The starting design was an 88-residue minibinder set against a DNA-binding transcriptional regulator of the MarR family. Every structure and binding effect described here was predicted by computer, and none was measured.

The target: MKAASRQVQFDELIHAPIRLRICASLAPLQWAEFAQLRDALEVADSVLSKHLKQLSEAGYVEVERFSKGGRSHVRVALTRNGRKAYIGHVAALRAMTDETT

The starting binder: SNYLSEEEYLSFFEGDDAIIVNILVVNLVFALKDGDEEKAKRYMRKLKKIGEKYGKEQAIIDFTAFKMLILGYKPDEKVIKRIRDLMN

Predicted complex (target, then binder):
């Protein structure tokens, strides 16, 4: 009964393939650098920037500029709301393959 | 479940390697889902190098299967064998 009260929360913004990959990549991390995400996801700077901006505007990620070794860097993290939305979304995906009603 | 938590899997690796392993595992999951053999081989090659550095090749196999499960792609034995074969 209590387990069944959890809502399945499909999220259209997160479901886009690249945004789901971004969220899944950030989920177990405190943060990742933009360059680490870009290089490992194998996407162009502008593509990653665009999707991070969309996630940020929804309040799902934080993007923070910081200095390291005299150079400007950018780090990315899921917010509390972004983590909740991601968890709800992947629960929705799992429920679609679940035989339980 | 026979899986560790995501945080426990990543605890086998240090610093930037843990971040890189997690992102590469996500990419591998999507390459496998899409049937993109060339990308899957490329991501696993990078993961194998890190796995060998830490002696954690099996942990990477298990973490990949777990990440598939988390994302709703229920890995069957055929998929798990594919992941294992890519590592070896």
């Amino acid at each position: 009964m209590k387990a069944a009260s959890r809502q399945v929360q499909f999220d259209e913004l997160i479901h886009a393939p690249i945004r789901l990959r971004i969220c899944a990549s950030l989920a177990p991390l405190q943060w990742a650098e933009f360059a680490q995400l870009r290089d490992a996801l194998e996407v162009a700077d502008s593509v990653l920037s665009k999707h991070l901006k969309q996630l940020s505007e929804a309040g799902y990620v934080e993007v923070e500029r910081f200095s390291k070794g005299g150079r400007s860097h950018v780090r990315v993290a899921l917010t509390r709301n972004g983590r909740k939305a991601y968890i709800g979304h992947v629960a929705a995906l799992r429920a679609m393959t679940d035989e339980t009603t | 479940s026979n899986y560790l938590s995501e945080e426990e899997y990543l605890s086998f690796f240090e610093g930037d390697d843990a971040i890189i392993v997690n992102i590469l595992v996500v990419n591998l999951v999507f390459a496998l889902k899409d049937g993109d053999e060339e990308k899957a081989k490329r991501y696993m090659r990078k993961l194998k190098k890190i796995g060998e550095k830490y002696g954690k090749e099996q942990a990477i196999i298990d973490f990949t299967a777990f990440k598939m499960l988390i994302l709703g792609y229920k890995p069957d034995e055929k998929v798990i064998k594919r992941i294992r074969d890519l590592m070896n």

The binder's second helix lay at the centre of the interface. Its Ile19, Ile23, Val26 and Phe30 made a nonpolar ridge running from target Leu29, past Leu37 and Leu41, to Leu20 and Arg21, while its Asp16, Asn22 and Asn27 supplied hydrogen bonds. Around that, the first helix rested on target Pro28, the third met target Glu42, and the fourth reached target Arg94. This was our first reference, meaning the best design so far, on which each new one was built.

## Design 1: positions 19 and 22

With phenylalanine in place of Ile19 and lysine in place of Asn22, the modelled interface deteriorated sharply. Ile19 had packed against target Leu29 and Gln36, and Asn22 had hydrogen-bonded to the backbone of target Ser25. The variant could not be placed reliably, perhaps because the larger side chains did not fit.

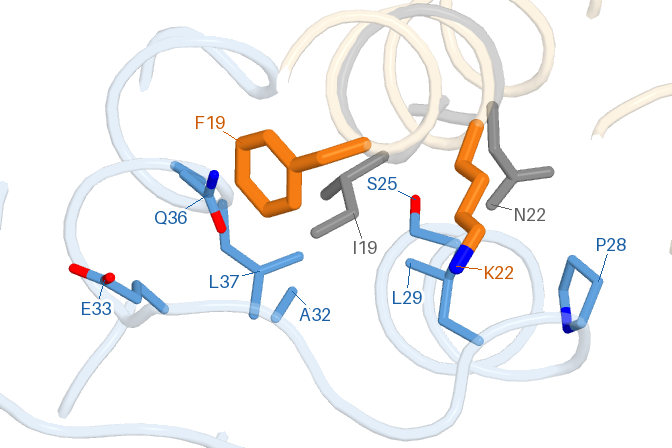
Phenylalanine and lysine (orange) in place of Ile19 and Asn22 (gray), laid onto the earlier pose beside target Ser25, Leu29 and Gln36 (blue). Dashes in these pictures mark polar contacts in a single prediction; the text counts only contacts that most of the models share.

## Design 2: positions 22 and 23

Methionine in place of Asn22 and threonine in place of Ile23 made the modelled interface deteriorate badly, leaving no dependable pose. Methionine cannot reproduce asparagine's hydrogen bond, and threonine offers less nonpolar surface to target Leu37 and Leu41. Either could have been responsible.

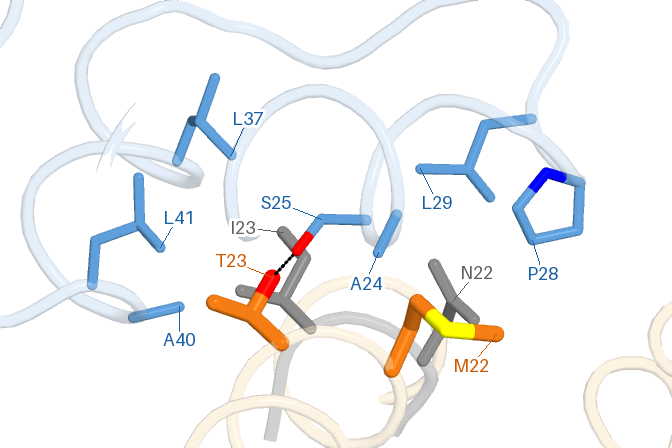
Methionine and threonine in place of Asn22 and Ile23, near target Ser25, Leu37 and Leu41.

## Design 3: position 67

Next came arginine in place of Lys67, and the modelled interface deteriorated greatly. Lysine had only grazed target Ala24, whereas arginine hydrogen-bonded to its backbone. But binder Ile23, Val26 and Asn27 all lost contacts, so the new bond may have come at the central helix's expense.

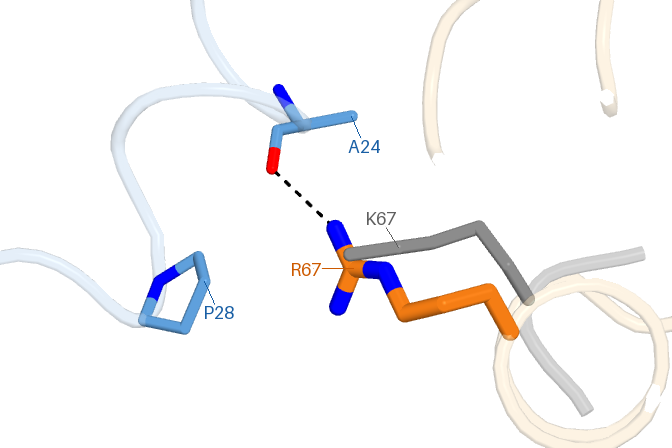
Arginine in place of Lys67, beside target Ala24 and Pro28.

## Design 4: positions 30 and 69

With tyrosine in place of Phe30 and lysine in place of Leu69, the modelled interface deteriorated. The ring still lay on target Leu20 and Arg21, and position 69 stayed peripheral. Binder Ile23, however, came away from target Leu37 and Leu41, a plausible cost that we cannot assign to either substitution.

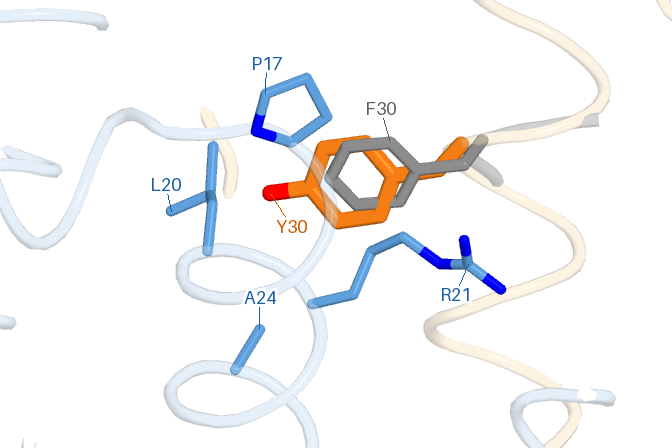
Tyrosine in place of Phe30, beside target Leu20 and Arg21.

## Design 5: positions 10 and 30

Valine in place of Leu10 and leucine in place of Phe30 brought a large deterioration in the modelled interface. Valine still met target Pro28, but leucine kept only target Arg21, losing Leu20. Although binder Leu71 picked up that contact, packing elsewhere along the central helix thinned.

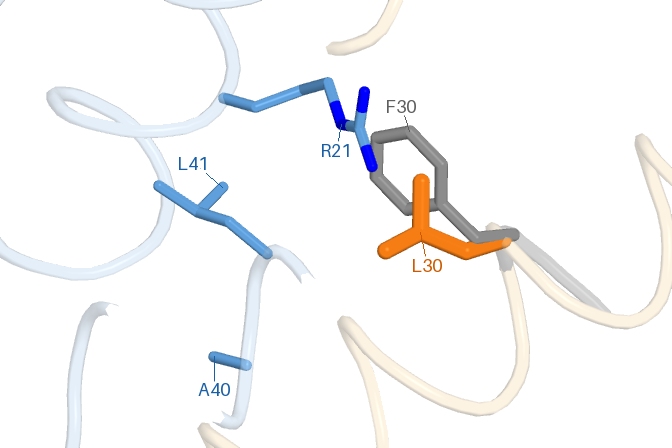
Leucine in place of Phe30 near target Arg21, with the old binder laid onto the new pose.

## Design 6: positions 27 and 43

Given arginine in place of Asn27 and lysine in place of Tyr43, the modelled interface deteriorated severely. Asn27 had hydrogen-bonded to target Arg21 and Ala40, and Tyr43 to target Glu42. No trustworthy pose emerged, so repulsion from target Arg21 remained only a possibility.

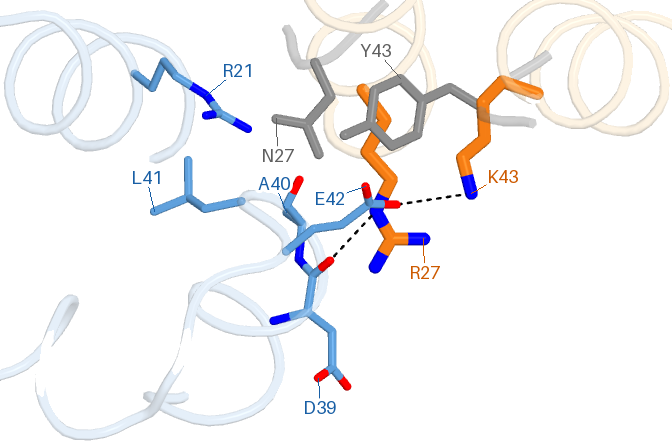
Arginine and lysine in place of Asn27 and Tyr43, near target Arg21, Ala40 and Glu42.

## Design 7: positions 30 and 74

This design carried asparagine in place of Phe30 and isoleucine in place of Lys74, and its modelled interface deteriorated steeply. Its placement was uncertain. Lys74 had merely brushed target Thr97 and Asp98, which made the missing ring a reasonable suspect, though an unproven one.

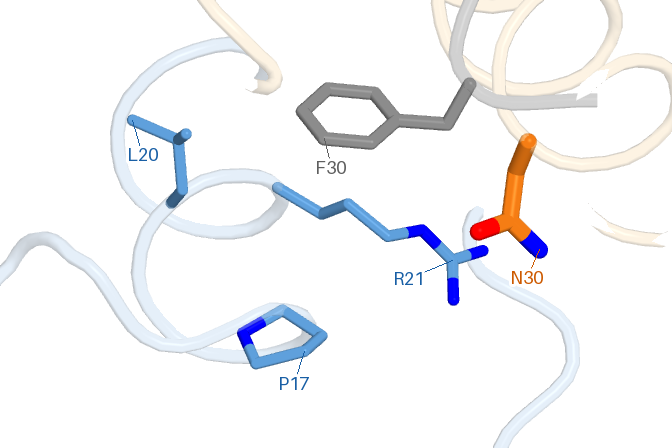
Asparagine in place of Phe30, near target Leu20 and Arg21.

## Design 8: positions 27 and 30

With threonine in place of Asn27 and aspartate in place of Phe30, the modelled interface improved. Threonine gave up asparagine's hydrogen bonds, while aspartate left target Leu20 but formed a salt bridge with the positively charged target Arg21. Binder Leu24 and Tyr43 also gained contact with target Ala40. Both substitutions went into the new reference.

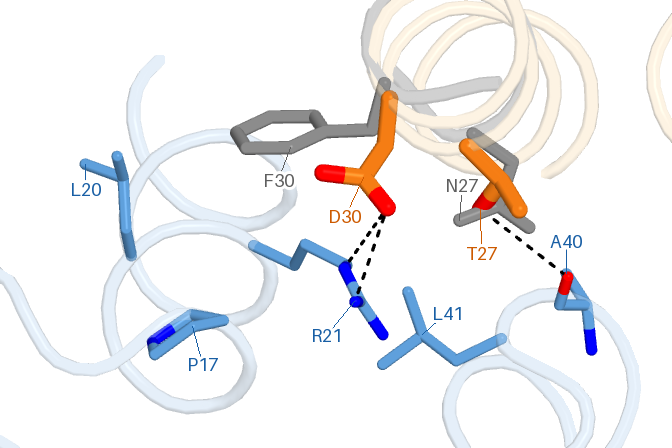
Threonine and aspartate in place of Asn27 and Phe30, beside target Arg21, Ala40 and Leu41.

## Design 9: positions 23 and 43

Tryptophan in place of Ile23 and arginine in place of Tyr43 caused the modelled interface to deteriorate drastically, with no reliable pose. Ile23 had nestled among target Ser25, Gln36, Leu37, Ala40 and Leu41, probably too tight a space for tryptophan. Removing Tyr43, which had bonded to target Ala40 and Glu42, may also have contributed.

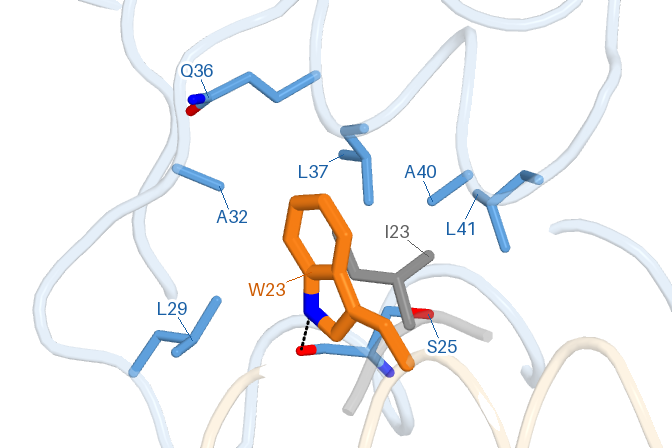
Tryptophan in place of Ile23, among target Ser25, Leu37, Ala40 and Leu41.

## Design 10: position 70

With threonine in place of Ile70, the modelled interface deteriorated heavily. Isoleucine, on the fourth helix, had lightly touched target Tyr86, Val90 and Arg94, and threonine still grazed Val90 and Arg94. These contacts did not explain so large an effect.

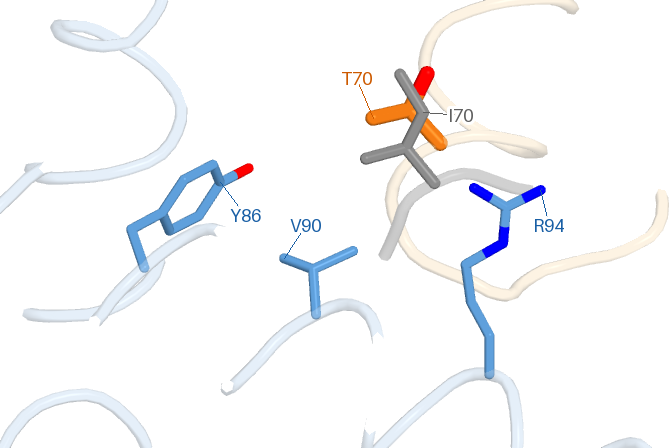
Threonine in place of Ile70, near target Tyr86, Val90 and Arg94.

## Design 11: position 72

Glutamine in place of Gly72 made the modelled interface deteriorate sharply. This loop glycine had bonded to target Thr97 through its backbone. Glutamine also bonded to Thr97 and added packing on target Leu93 and Arg94, so we might infer that the loop needed a backbone shape that glycine adopts more easily.

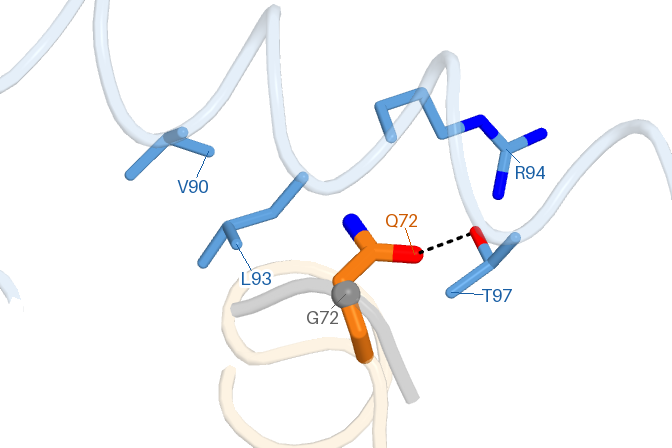
Glutamine in place of Gly72, beside target Leu93, Arg94 and Thr97.

## Design 12: positions 39 and 72

With histidine in place of Lys39 and isoleucine in place of Gly72, the modelled interface deteriorated greatly. Histidine removed a like charge near target Arg21, but isoleucine lost the backbone bond to target Thr97. That again suggested a preference for glycine, although histidine's share was unknown.

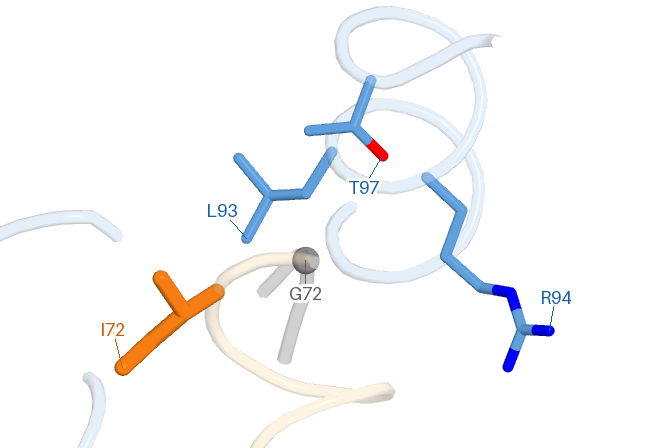
Isoleucine in place of Gly72, near target Leu93, Arg94 and Thr97.

## Design 13: positions 30 and 73

Then came phenylalanine in place of Asp30 and methionine in place of Tyr73, and the modelled interface improved. The restored ring traded the salt bridge for packing across target Leu20 and Arg21, whose long side chain can support an aromatic face. Neither residue at position 73 held a steady target contact, but an indirect contribution was possible. The reference took on both substitutions.

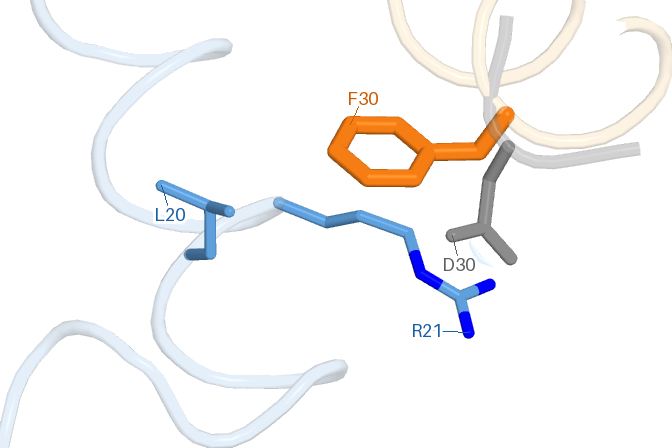
Phenylalanine in place of Asp30, beside target Leu20 and Arg21.

## Design 14: positions 19 and 22

Leucine in place of Ile19 and aspartate in place of Asn22 produced a severe deterioration in the modelled interface, and no credible pose. Ile19 had fitted against target Leu29 and Ala32, and leucine branches differently. Charged aspartate cannot donate a hydrogen bond, as Asn22 probably did to target Ser25.

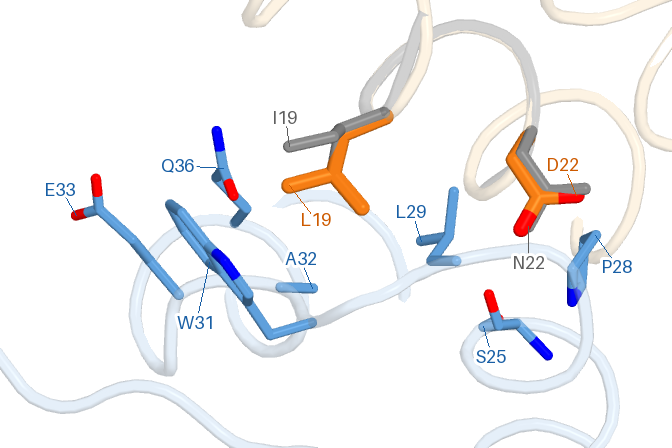
Leucine and aspartate in place of Ile19 and Asn22, laid onto the earlier pose near target Ser25, Leu29 and Ala32.

## Design 15: position 43

With alanine in place of Tyr43, the modelled interface improved. Tyrosine's packing and hydrogen bond with target Glu42 disappeared, but binder Val26 gained target Ser25, and binder Thr27 bonded to the backbone of target Ala40. Less bulk on the third helix may have let the second settle. This became the reference.

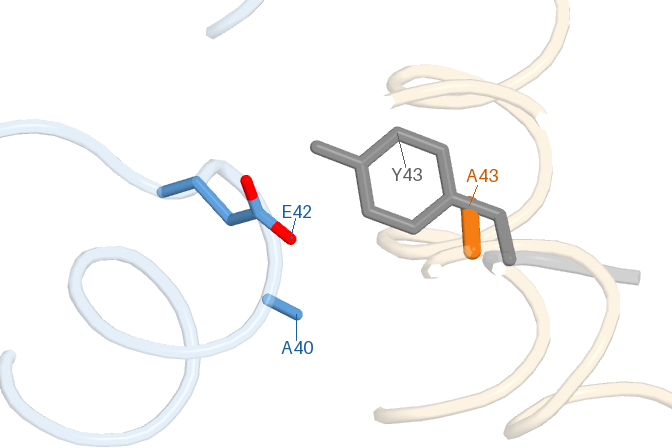
Alanine in place of Tyr43, near target Ala40 and Glu42.

## Design 16: positions 30 and 46

Isoleucine in place of Phe30 and tyrosine in place of Lys46 made the modelled interface deteriorate. Like leucine earlier, isoleucine reached target Arg21 but missed Leu20. Tyrosine made no lasting contact where lysine had skimmed target Asp39 and Glu42.

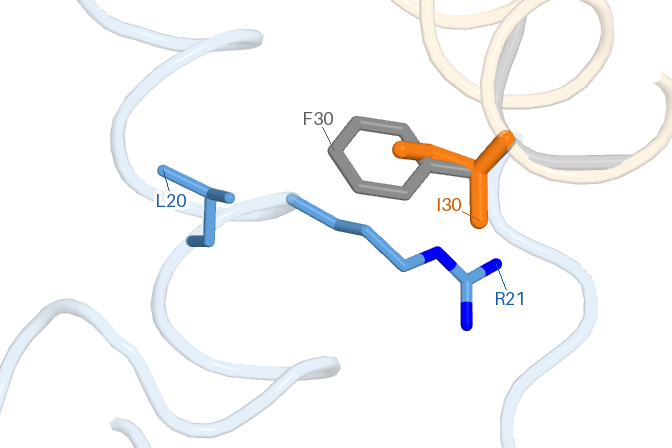
Isoleucine in place of Phe30, near target Leu20 and Arg21.

## Design 17: positions 10 and 16

With proline in place of Leu10 and glutamate in place of Asp16, the modelled interface deteriorated. Glutamate preserved the hydrogen bond to target Gln36, but position 10 and binder Glu6 both left target Pro28. Proline may have distorted the first helix.

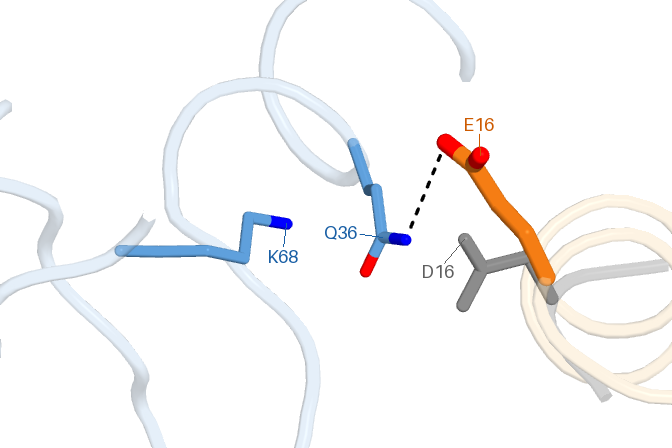
Glutamate in place of Asp16, near target Gln36 and Lys68.

## Design 18: positions 10 and 22

Here we had valine in place of Leu10 and tryptophan in place of Asn22, and the modelled interface deteriorated. Valine scarcely reached target Pro28. Tryptophan covered target Pro28 and Leu29 but lost the bond to the Ser25 backbone, for which bulk was apparently no substitute.

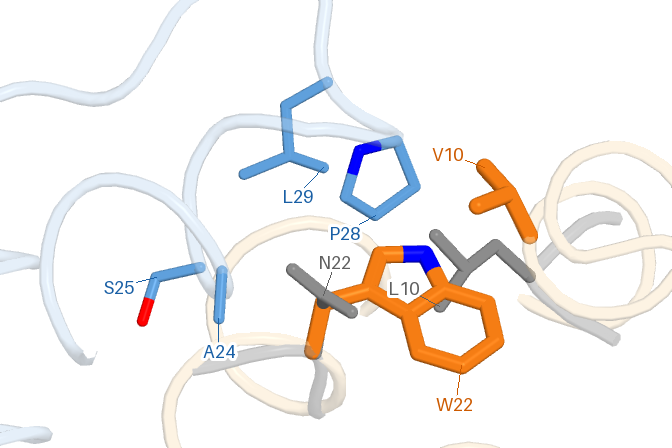
Valine and tryptophan in place of Leu10 and Asn22, near target Ser25, Pro28 and Leu29.

## Design 19: position 69

Glutamate in place of Leu69 left the modelled interface essentially unchanged. Both side chains only brushed target Arg94, and the opposite charges formed no salt bridge. The reference stayed as it was.

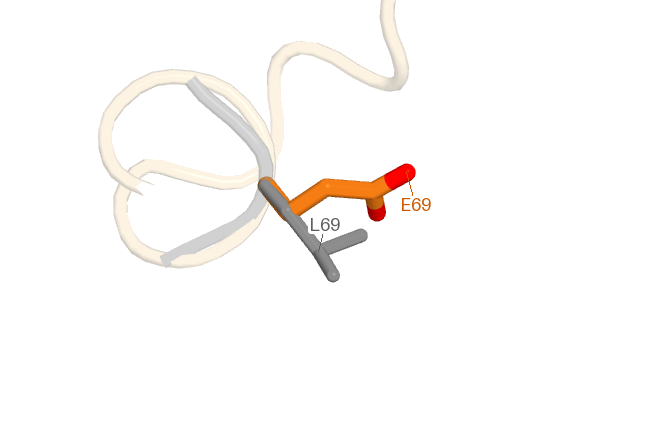
Glutamate in place of Leu69, with no target residue close enough to draw.

## What the predictions favored

Design 15 was the best overall, with a confidently modelled interface that ranked far above the start. It carried threonine in place of Asn27, alanine in place of Tyr43 and methionine in place of Tyr73.

Its sequence: SNYLSEEEYLSFFEGDDAIIVNILVVTLVFALKDGDEEKAKRAMRKLKKIGEKYGKEQAIIDFTAFKMLILGMKPDEKVIKRIRDLMN

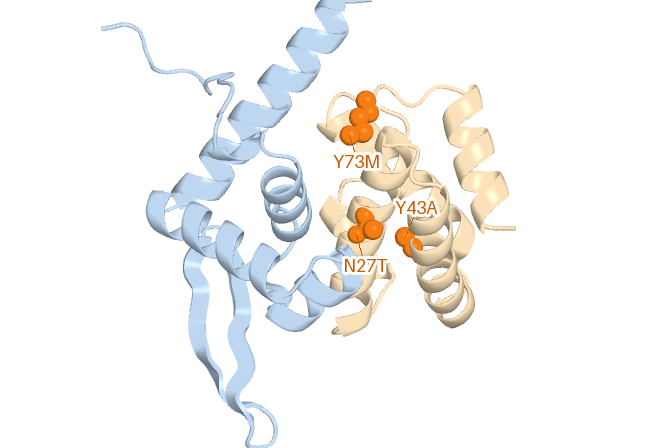
The final complex, with the target pale blue, the binder pale orange and side chains that differ from the start as orange spheres.

So what did this target want? The predictions favored a closely seated second helix, with isoleucine at 19 against target Leu29, isoleucine at 23 against target Leu37 and Leu41, and valine at 26 over target Ala24. They favored small polar side chains, Asn22 and Thr27, bonding to the target's backbone, with a small residue nearby at 43. At 30, the best design had phenylalanine spanning target Leu20 and Arg21, although aspartate also appeared in an improved design.

At the edges, the preferred binder kept Leu10 on target Pro28, Asp16 on target Gln36, Arg42 paired with target Glu42, and Lys74 with target Asp98. It also kept Lys67, Ile70 and Gly72, each costly to replace on its own. The predictions went against designs with bulky or charged replacements at 19, 22, 23 or 27, though these always came in paired substitutions, and an added local contact was no guarantee of a better modelled interface.